The target is a DUF3791 domain-containing protein from the Terrabacteria group.

Target sequence: MVGNKQEVFDKDKLDFAIFCIENVAKKLNQNPRDTYDALTKKSNILMSYIIPSYDVLHTQGKEYITNDIISFMREKCVKV

Starting nanobody binder, numbered sequentially along the chain: QVQLVESGGGLVQAGGSLRLSCVVSGSISNIYYMGWYRQAPGKQRELVAAISDFGFTFYVDSVKGRFTISKDNAKKTVYLQMNSLKPEDTADYFCNLRLRGGGWQDVWGQGTQVTVSS

Computed backbone of the complex, before any changes:
Amino acid sequence: MVGNKQEVFDKDKLDFAIFCIENVAKKLNQNPRDTYDALTKKSNILMSYIIPSYDVLHTQGKEYITNDIISFMREKCVKV
Amino acid sequence: QVQLVESGGGLVQAGGSLRLSCVVSGSISNIYYMGWYRQAPGKQRELVAAISDFGFTFYVDSVKGRFTISKDNAKKTVYLQMNSLKPEDTADYFCNLRLRGGGWQDVWGQGTQVTVSS
Repeated sequence: MVGNKQEVFDKDKLDFAIFCIENVAKKLNQNPRDTYDALTKKSNILMSYIIPSYDVLHTQGKEYITNDIISFMREKCVKV
Repeated sequence: QVQLVESGGGLVQAGGSLRLSCVVSGSISNIYYMGWYRQAPGKQRELVAAISDFGFTFYVDSVKGRFTISKDNAKKTVYLQMNSLKPEDTADYFCNLRLRGGGWQDVWGQGTQVTVSS
């Protein structure tokens, strides 16, 4: 997968961030704004875990990625 | 059927400011996010800033603190406020819509030139 050799800023990571937020929101039956707040304002999970893990996570299926992020949110005591 | 028209480019001295506008026409019901890209001569087009419907904003490190992306839904317009401009910001700036769908689709404007003189 590309990403770690891009000369242009990482459009793939932007796409991935929004993908993660929307799918976590759907799984938790929340609107995406609340999930975005949980991952960025009530925690730093988006920028400290999700984006840095792009090279590993983006190769996985939607269900795995979504469940992994929710598990991490619960481990960090972010209300879900 | 969606079209983008950029405006606001021009010649400005280093340290100056410009505000780019991108007007969206047509149906806009499937937008994933909107963004600004730039392309300097001989270089690849690169993402500068992006904004989603739920308030996520992103900036490339080289423009953080200097550029601000915003939108006005009533006017169907996306803005890029560029402050503290540097000669290295010289480029064609393109508005982008990233659309949802079976395959990811991009809509591009024709671009607006920004030239920053020293």

All structures and binding effects here are computed predictions, not experimental measurements.

The first variant is Asp53Ser, in the binder's CDR2 loop, where the aspartate only grazes target Arg33. Once it is adopted, the binder is predicted to bind more tightly, and this becomes the running best. Ser53 lightly touches target Glu22, and the binder's aromatic contacts rearrange, with gains at Tyr33, Phe56 and Phe58 and losses at Phe54. Removing a negative charge near Glu22 may let the loop settle more comfortably.

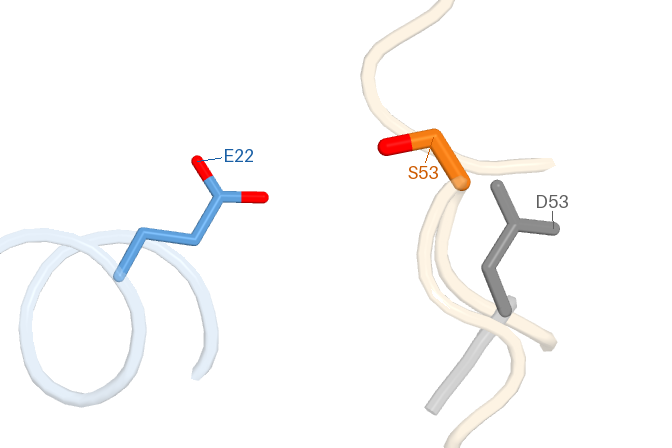
Asp53Ser is shown beside target Glu22, with the old side chain gray, the new one orange and the target blue. Dashes in these pictures mark polar contacts in a single prediction; a bond that most other predictions lack is treated as absent in the text.

Arg98Gly changes a CDR3 arginine that forms a salt bridge with target Asp15 and rests against the like-charged Lys11. In its presence, predicted binding appears greatly diminished. No reliable bound arrangement emerges, but the bridge plausibly outweighs any repulsion from Lys11.

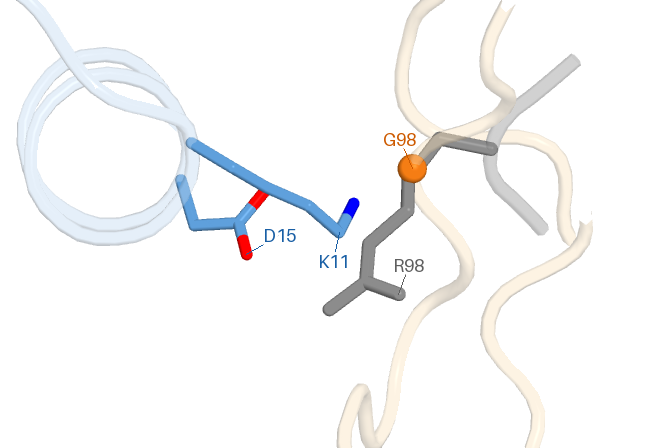
Arg98Gly is shown with target Lys11 and Asp15.

Phe54Val replaces a CDR2 residue that lies against target Glu22 and Pro32 and makes a backbone hydrogen bond to Arg33. Per the model, the swap probably impairs recognition of the target. The binder's placement becomes uncertain; valine may be too short to cover the same surface.

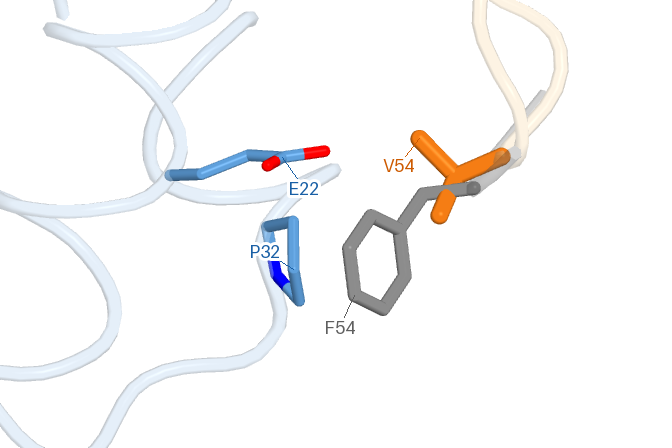
Phe54Val is shown with target Glu22 and Pro32.

Gly55Ser adds a side chain where CDR2 just brushes target Arg33. With it installed, the nanobody is expected to prove a roughly equivalent binder. Serine makes the same faint contact and apparently adds little, so the running best keeps glycine.

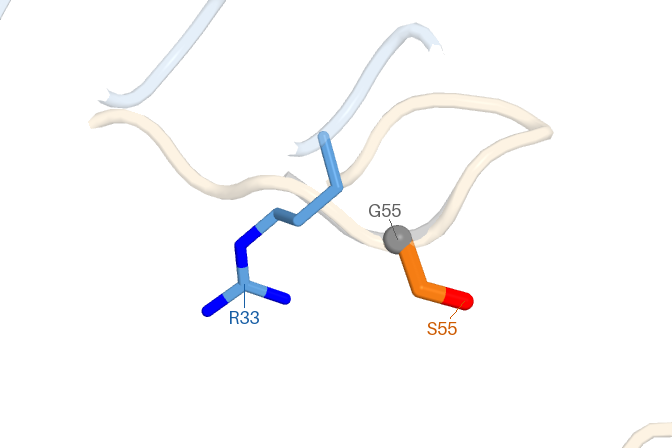
Gly55Ser is shown with target Arg33.

Thr57Leu alters a CDR2 residue whose backbone hydrogen-bonds to target Tyr36. Following the swap, the modelled complex shows impaired binding. Leucine only skims Tyr36, without the hydrogen bond. Binder Leu47 and Phe58 also lose target Phe9 and Ile21, respectively, although binder Tyr32 gains packing against Phe19. Leucine may favor a less suitable backbone shape.

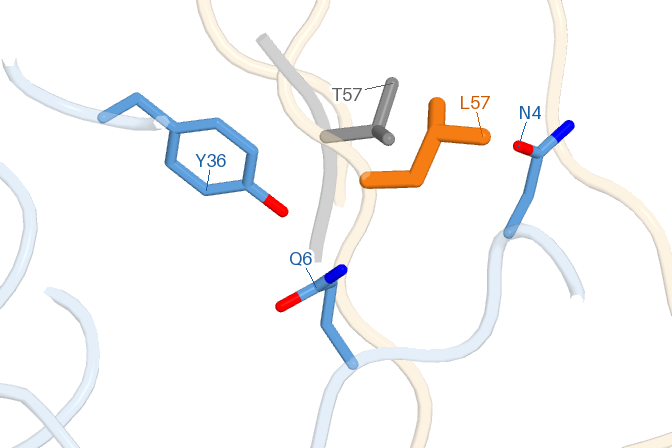
Thr57Leu is shown with target Asn4, Gln6 and Tyr36.

Asp106Tyr exchanges the CDR3 aspartate that makes a salt bridge with target Lys11. Once this swap is made, the binder is predicted to bind far more loosely. The complex cannot be modelled with confidence. A neutral ring cannot replace the charge pair, and its bulk may add to the cost.

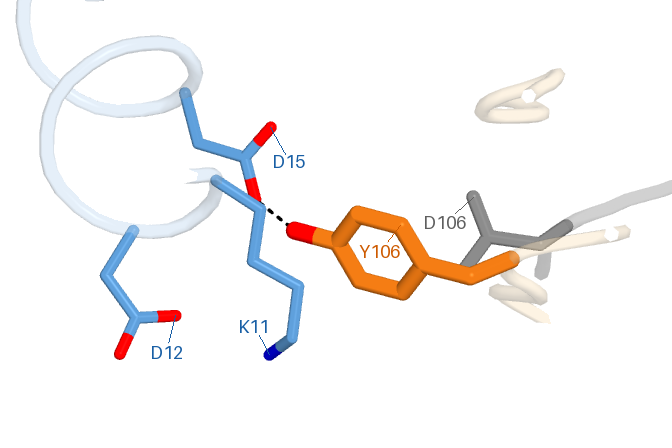
Asp106Tyr is shown with target Lys11, Asp12 and Asp15.

Asp106Glu lengthens that same partner of target Lys11 by one carbon. In its presence, computed binding appears diminished. The salt bridge survives, but contacts shift elsewhere: binder Tyr32 and Ser53 gain some, while Leu47 and Phe56 lose hydrophobic ones. Charge alone seems insufficient, and aspartate's shorter reach may position the binder better.

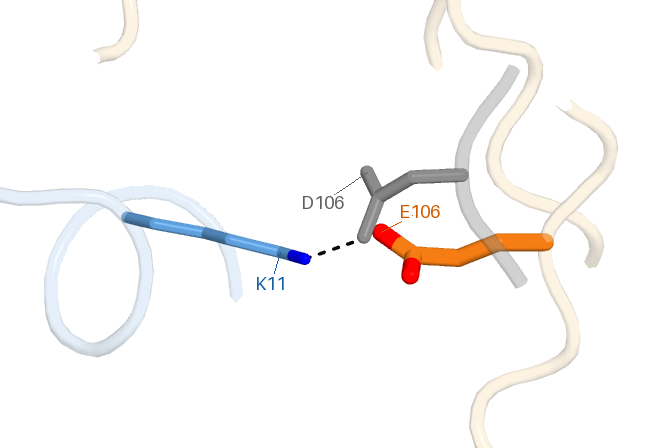
Asp106Glu is shown with target Lys11.

Tyr32His changes a CDR1 tyrosine that hydrogen-bonds to the target backbone at Asp15 and Phe19 and leans on Asp15 and Ile18. Per the model, it probably impairs recognition severely. No dependable binding geometry is found. The smaller histidine likely cannot reach the helix backbone as the tyrosine hydroxyl does.

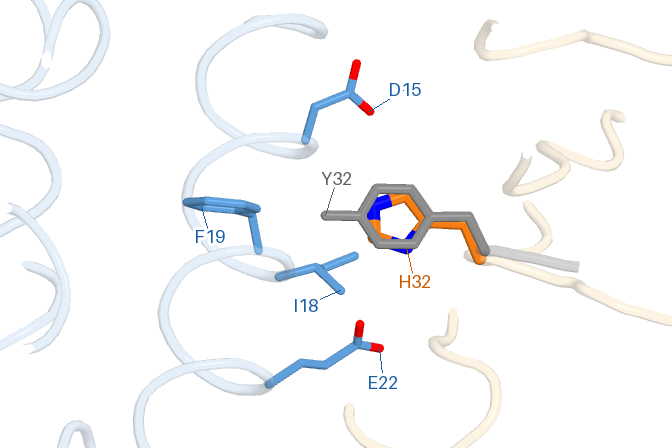
Tyr32His is shown with target Asp15, Ile18, Phe19 and Glu22.

Phe58Ile replaces a CDR2 ring nestled among target Phe9, Leu14, Ala17, Ile18, Ile21 and Tyr36. With it installed, the nanobody is expected to prove a far inferior binder. Its position on the target is unresolved. Isoleucine is hydrophobic too, but its branched shape probably fills this patch poorly.

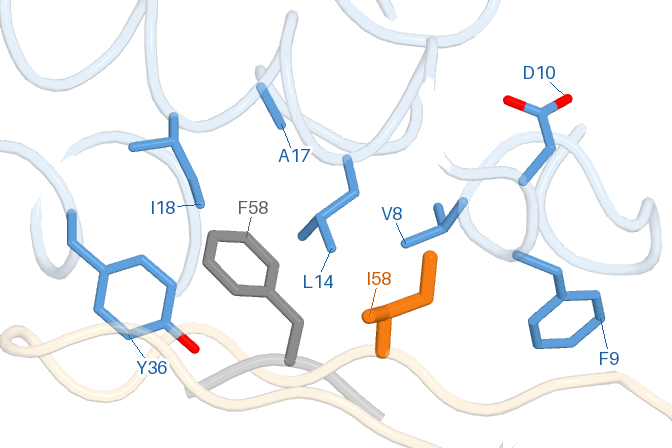
Phe58Ile is shown with target residues including Phe9, Leu14, Ala17, Ile18 and Tyr36.

Phe56Ala trims a CDR2 ring that touches target Ile21, Pro32 and Tyr36. Following the swap, the modelled complex shows greatly improved binding, and Asp53Ser/Phe56Ala becomes the running best. Alanine still meets Tyr36. Binder Phe54 regains target Ile18 and Ile21 while giving up its backbone bond to Arg33; binder Leu47 reaches Asp10, and Tyr33 loses its packing against Asp15. The ring at position 56 may have crowded its neighbors, a reminder that a residue can touch the target and still hinder the fit.

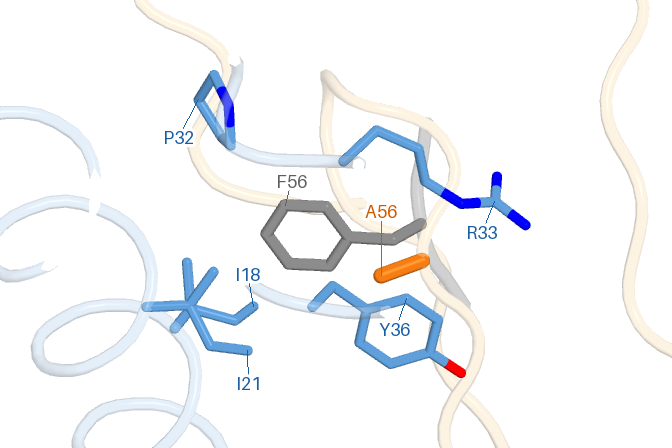
Phe56Ala is shown with target Ile18, Ile21, Pro32, Arg33 and Tyr36.

Tyr33Gln alters a CDR1 tyrosine that covers target Leu14 and Ile18 and hydrogen-bonds to Asp15. Once it is introduced, the binder is predicted to hold the target much more loosely. No trustworthy complex results. Glutamine can form hydrogen bonds, but it presumably cannot replace the ring's broad nonpolar face.

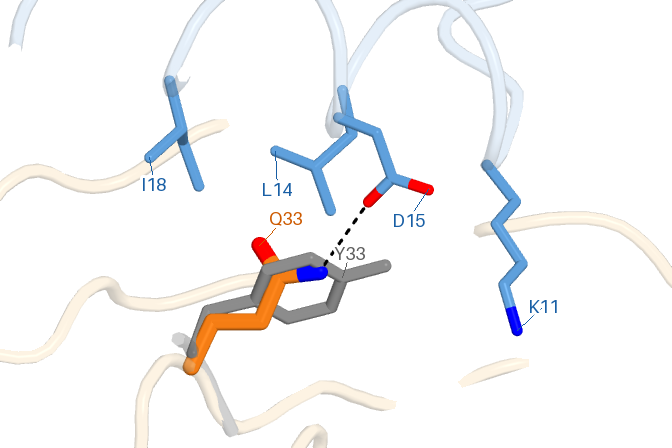
Tyr33Gln is shown with target Lys11, Leu14, Asp15 and Ile18.

Ser52Gly removes a small CDR2 side chain that sits against target Ile18. In its presence, predicted binding appears sharply diminished. Glycine keeps no consistent contact with the target. The lost packing, perhaps together with a more flexible loop, could explain the large effect.

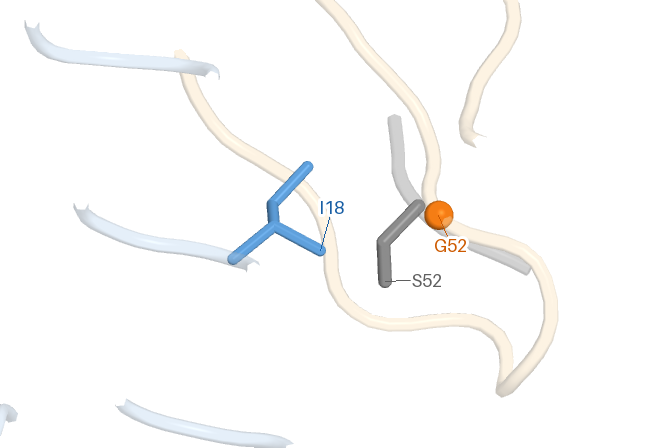
Ser52Gly is shown with target Ile18.

Phe54Ala cuts back the CDR2 ring that now spans target Ile18, Ile21, Glu22 and Pro32. Per the model, recognition is probably impaired by a wide margin. The binder cannot be placed reliably. Together with the valine result, this suggests that the position needs a large side chain.

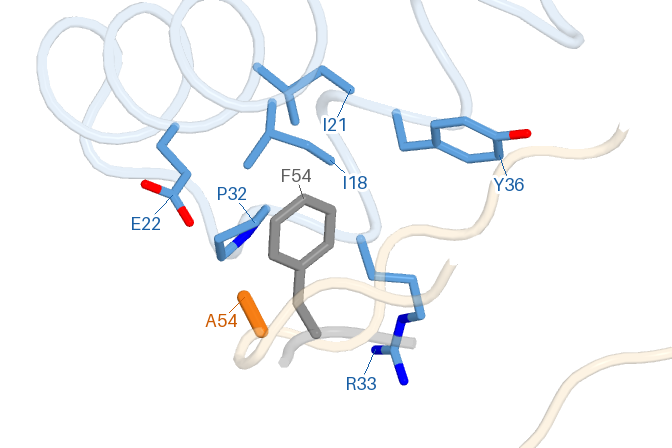
Phe54Ala is shown with target Ile18, Ile21, Glu22, Pro32, Arg33 and Tyr36.

Phe58Trp enlarges the CDR2 ring that contacts target Phe9, Leu14, Ile18, Ile21 and Tyr36. With it installed, the nanobody is expected to prove a much poorer binder. Tryptophan keeps those partners except Ile21. Binder Leu47, Ala50 and Phe54 lose target Asp10, Leu14 and Ile18, respectively, though Phe54 gains Tyr36. Since both isoleucine and tryptophan fare badly, the site seems closely matched to phenylalanine.

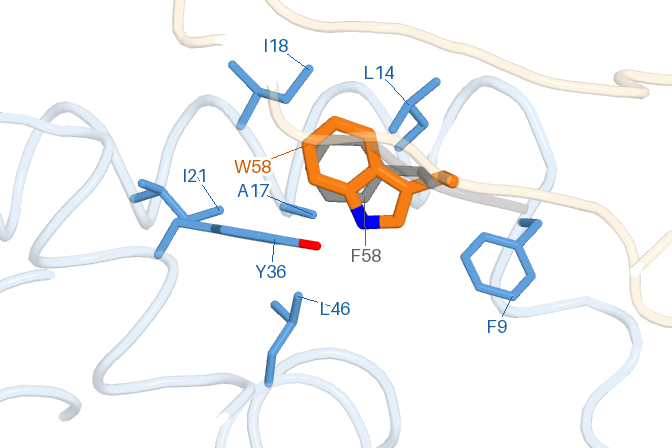
Phe58Trp is shown with target residues including Phe9, Leu14, Ile18, Ile21 and Tyr36.

Thr57Pro returns to the CDR2 threonine whose backbone bonds to target Tyr36. Following the swap, the modelled complex shows improved binding, and proline joins the running best. It preserves the hydrogen bond and also presses against Tyr36, while binder Arg98 stops packing against target Lys11. Proline's ring may hold the backbone in a bonding geometry that leucine does not maintain.

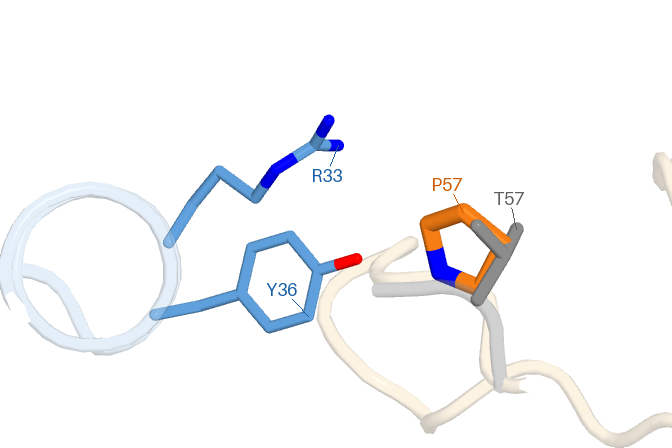
Thr57Pro is shown with target Arg33 and Tyr36.

Asp106Thr puts a small neutral residue in place of the CDR3 partner of target Lys11. Once it is in place, the binder is predicted to bind more loosely. Threonine finds no lasting target contact. The lost salt bridge is the likely cost, and aspartate remains preferred over every replacement tried.

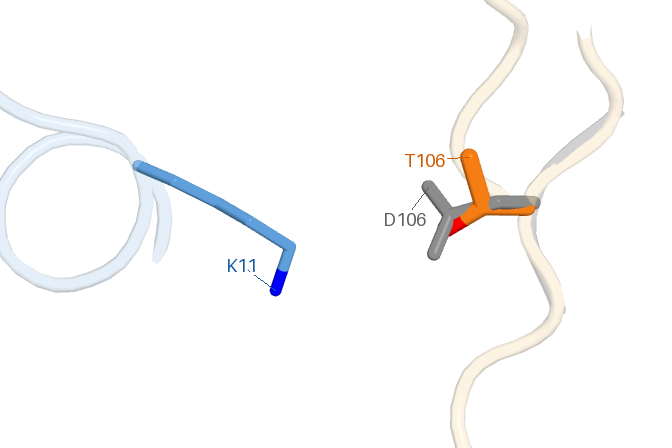
Asp106Thr is shown with target Lys11.

Ala56Lys places a long, positive side chain where the CDR2 alanine meets target Tyr36. In its presence, computed binding appears strongly diminished. The model settles on no convincing complex. Renewed crowding would fit the phenylalanine result, and repulsion from target Arg33 may contribute.

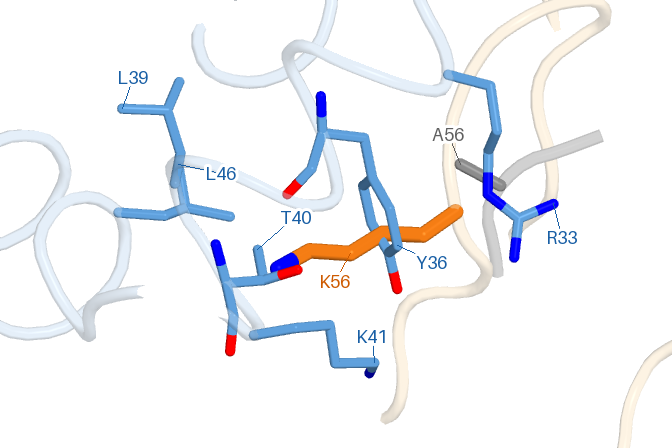
Ala56Lys is laid onto the earlier design's pose, with target Arg33, Tyr36, Leu39, Thr40, Lys41 and Leu46.

The best design overall is Asp53Ser/Phe56Ala/Thr57Pro. It is predicted to bind far better than the starting nanobody, and its interface is modelled with confidence.

Final sequence: QVQLVESGGGLVQAGGSLRLSCVVSGSISNIYYMGWYRQAPGKQRELVAAISSFGAPFYVDSVKGRFTISKDNAKKTVYLQMNSLKPEDTADYFCNLRLRGGGWQDVWGQGTQVTVSS

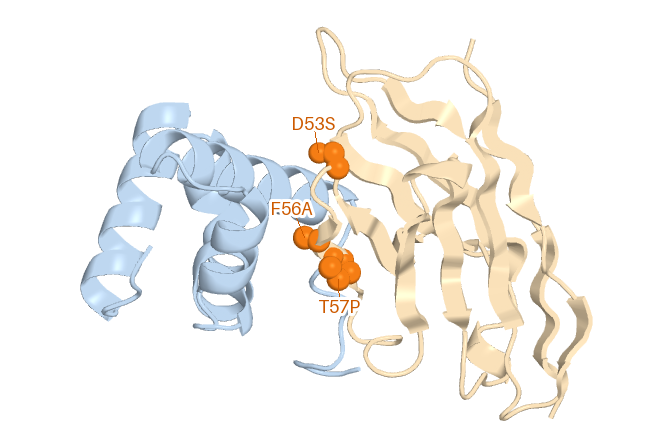
The whole final complex is shown with the target pale blue, the binder pale orange and the side chains that differ from the start as orange spheres.

Against this target, the predictions favor well-fitted aromatic rings over the hydrophobic helix face around Leu14, Ile18 and Ile21. Binder Phe54 and Phe58 cover this surface and its edges, Tyr32 and Tyr33 combine packing with hydrogen bonds, and Ser52 supplies a small contact with target Ile18. Around that core, they favor complementary charges: binder Arg98 with target Asp15, and binder Asp106 with target Lys11. Binder Arg100 also pairs with target Glu22, and framework residues Leu47, Val60, Asp61 and Ser62 meet the target's N-terminal loop, although no variant tests these positions.

Within CDR2, the predictions favor neutral serine at 53, small alanine at 56 and proline at 57 against target Tyr36, while 55 accepts glycine or serine. They argue against bulk at 56, leucine at 57, glycine at 52, shrinking the rings at 32, 33, 54 or 58, enlarging Phe58, removing the charges at 98 or 106, and even lengthening Asp106 to glutamate.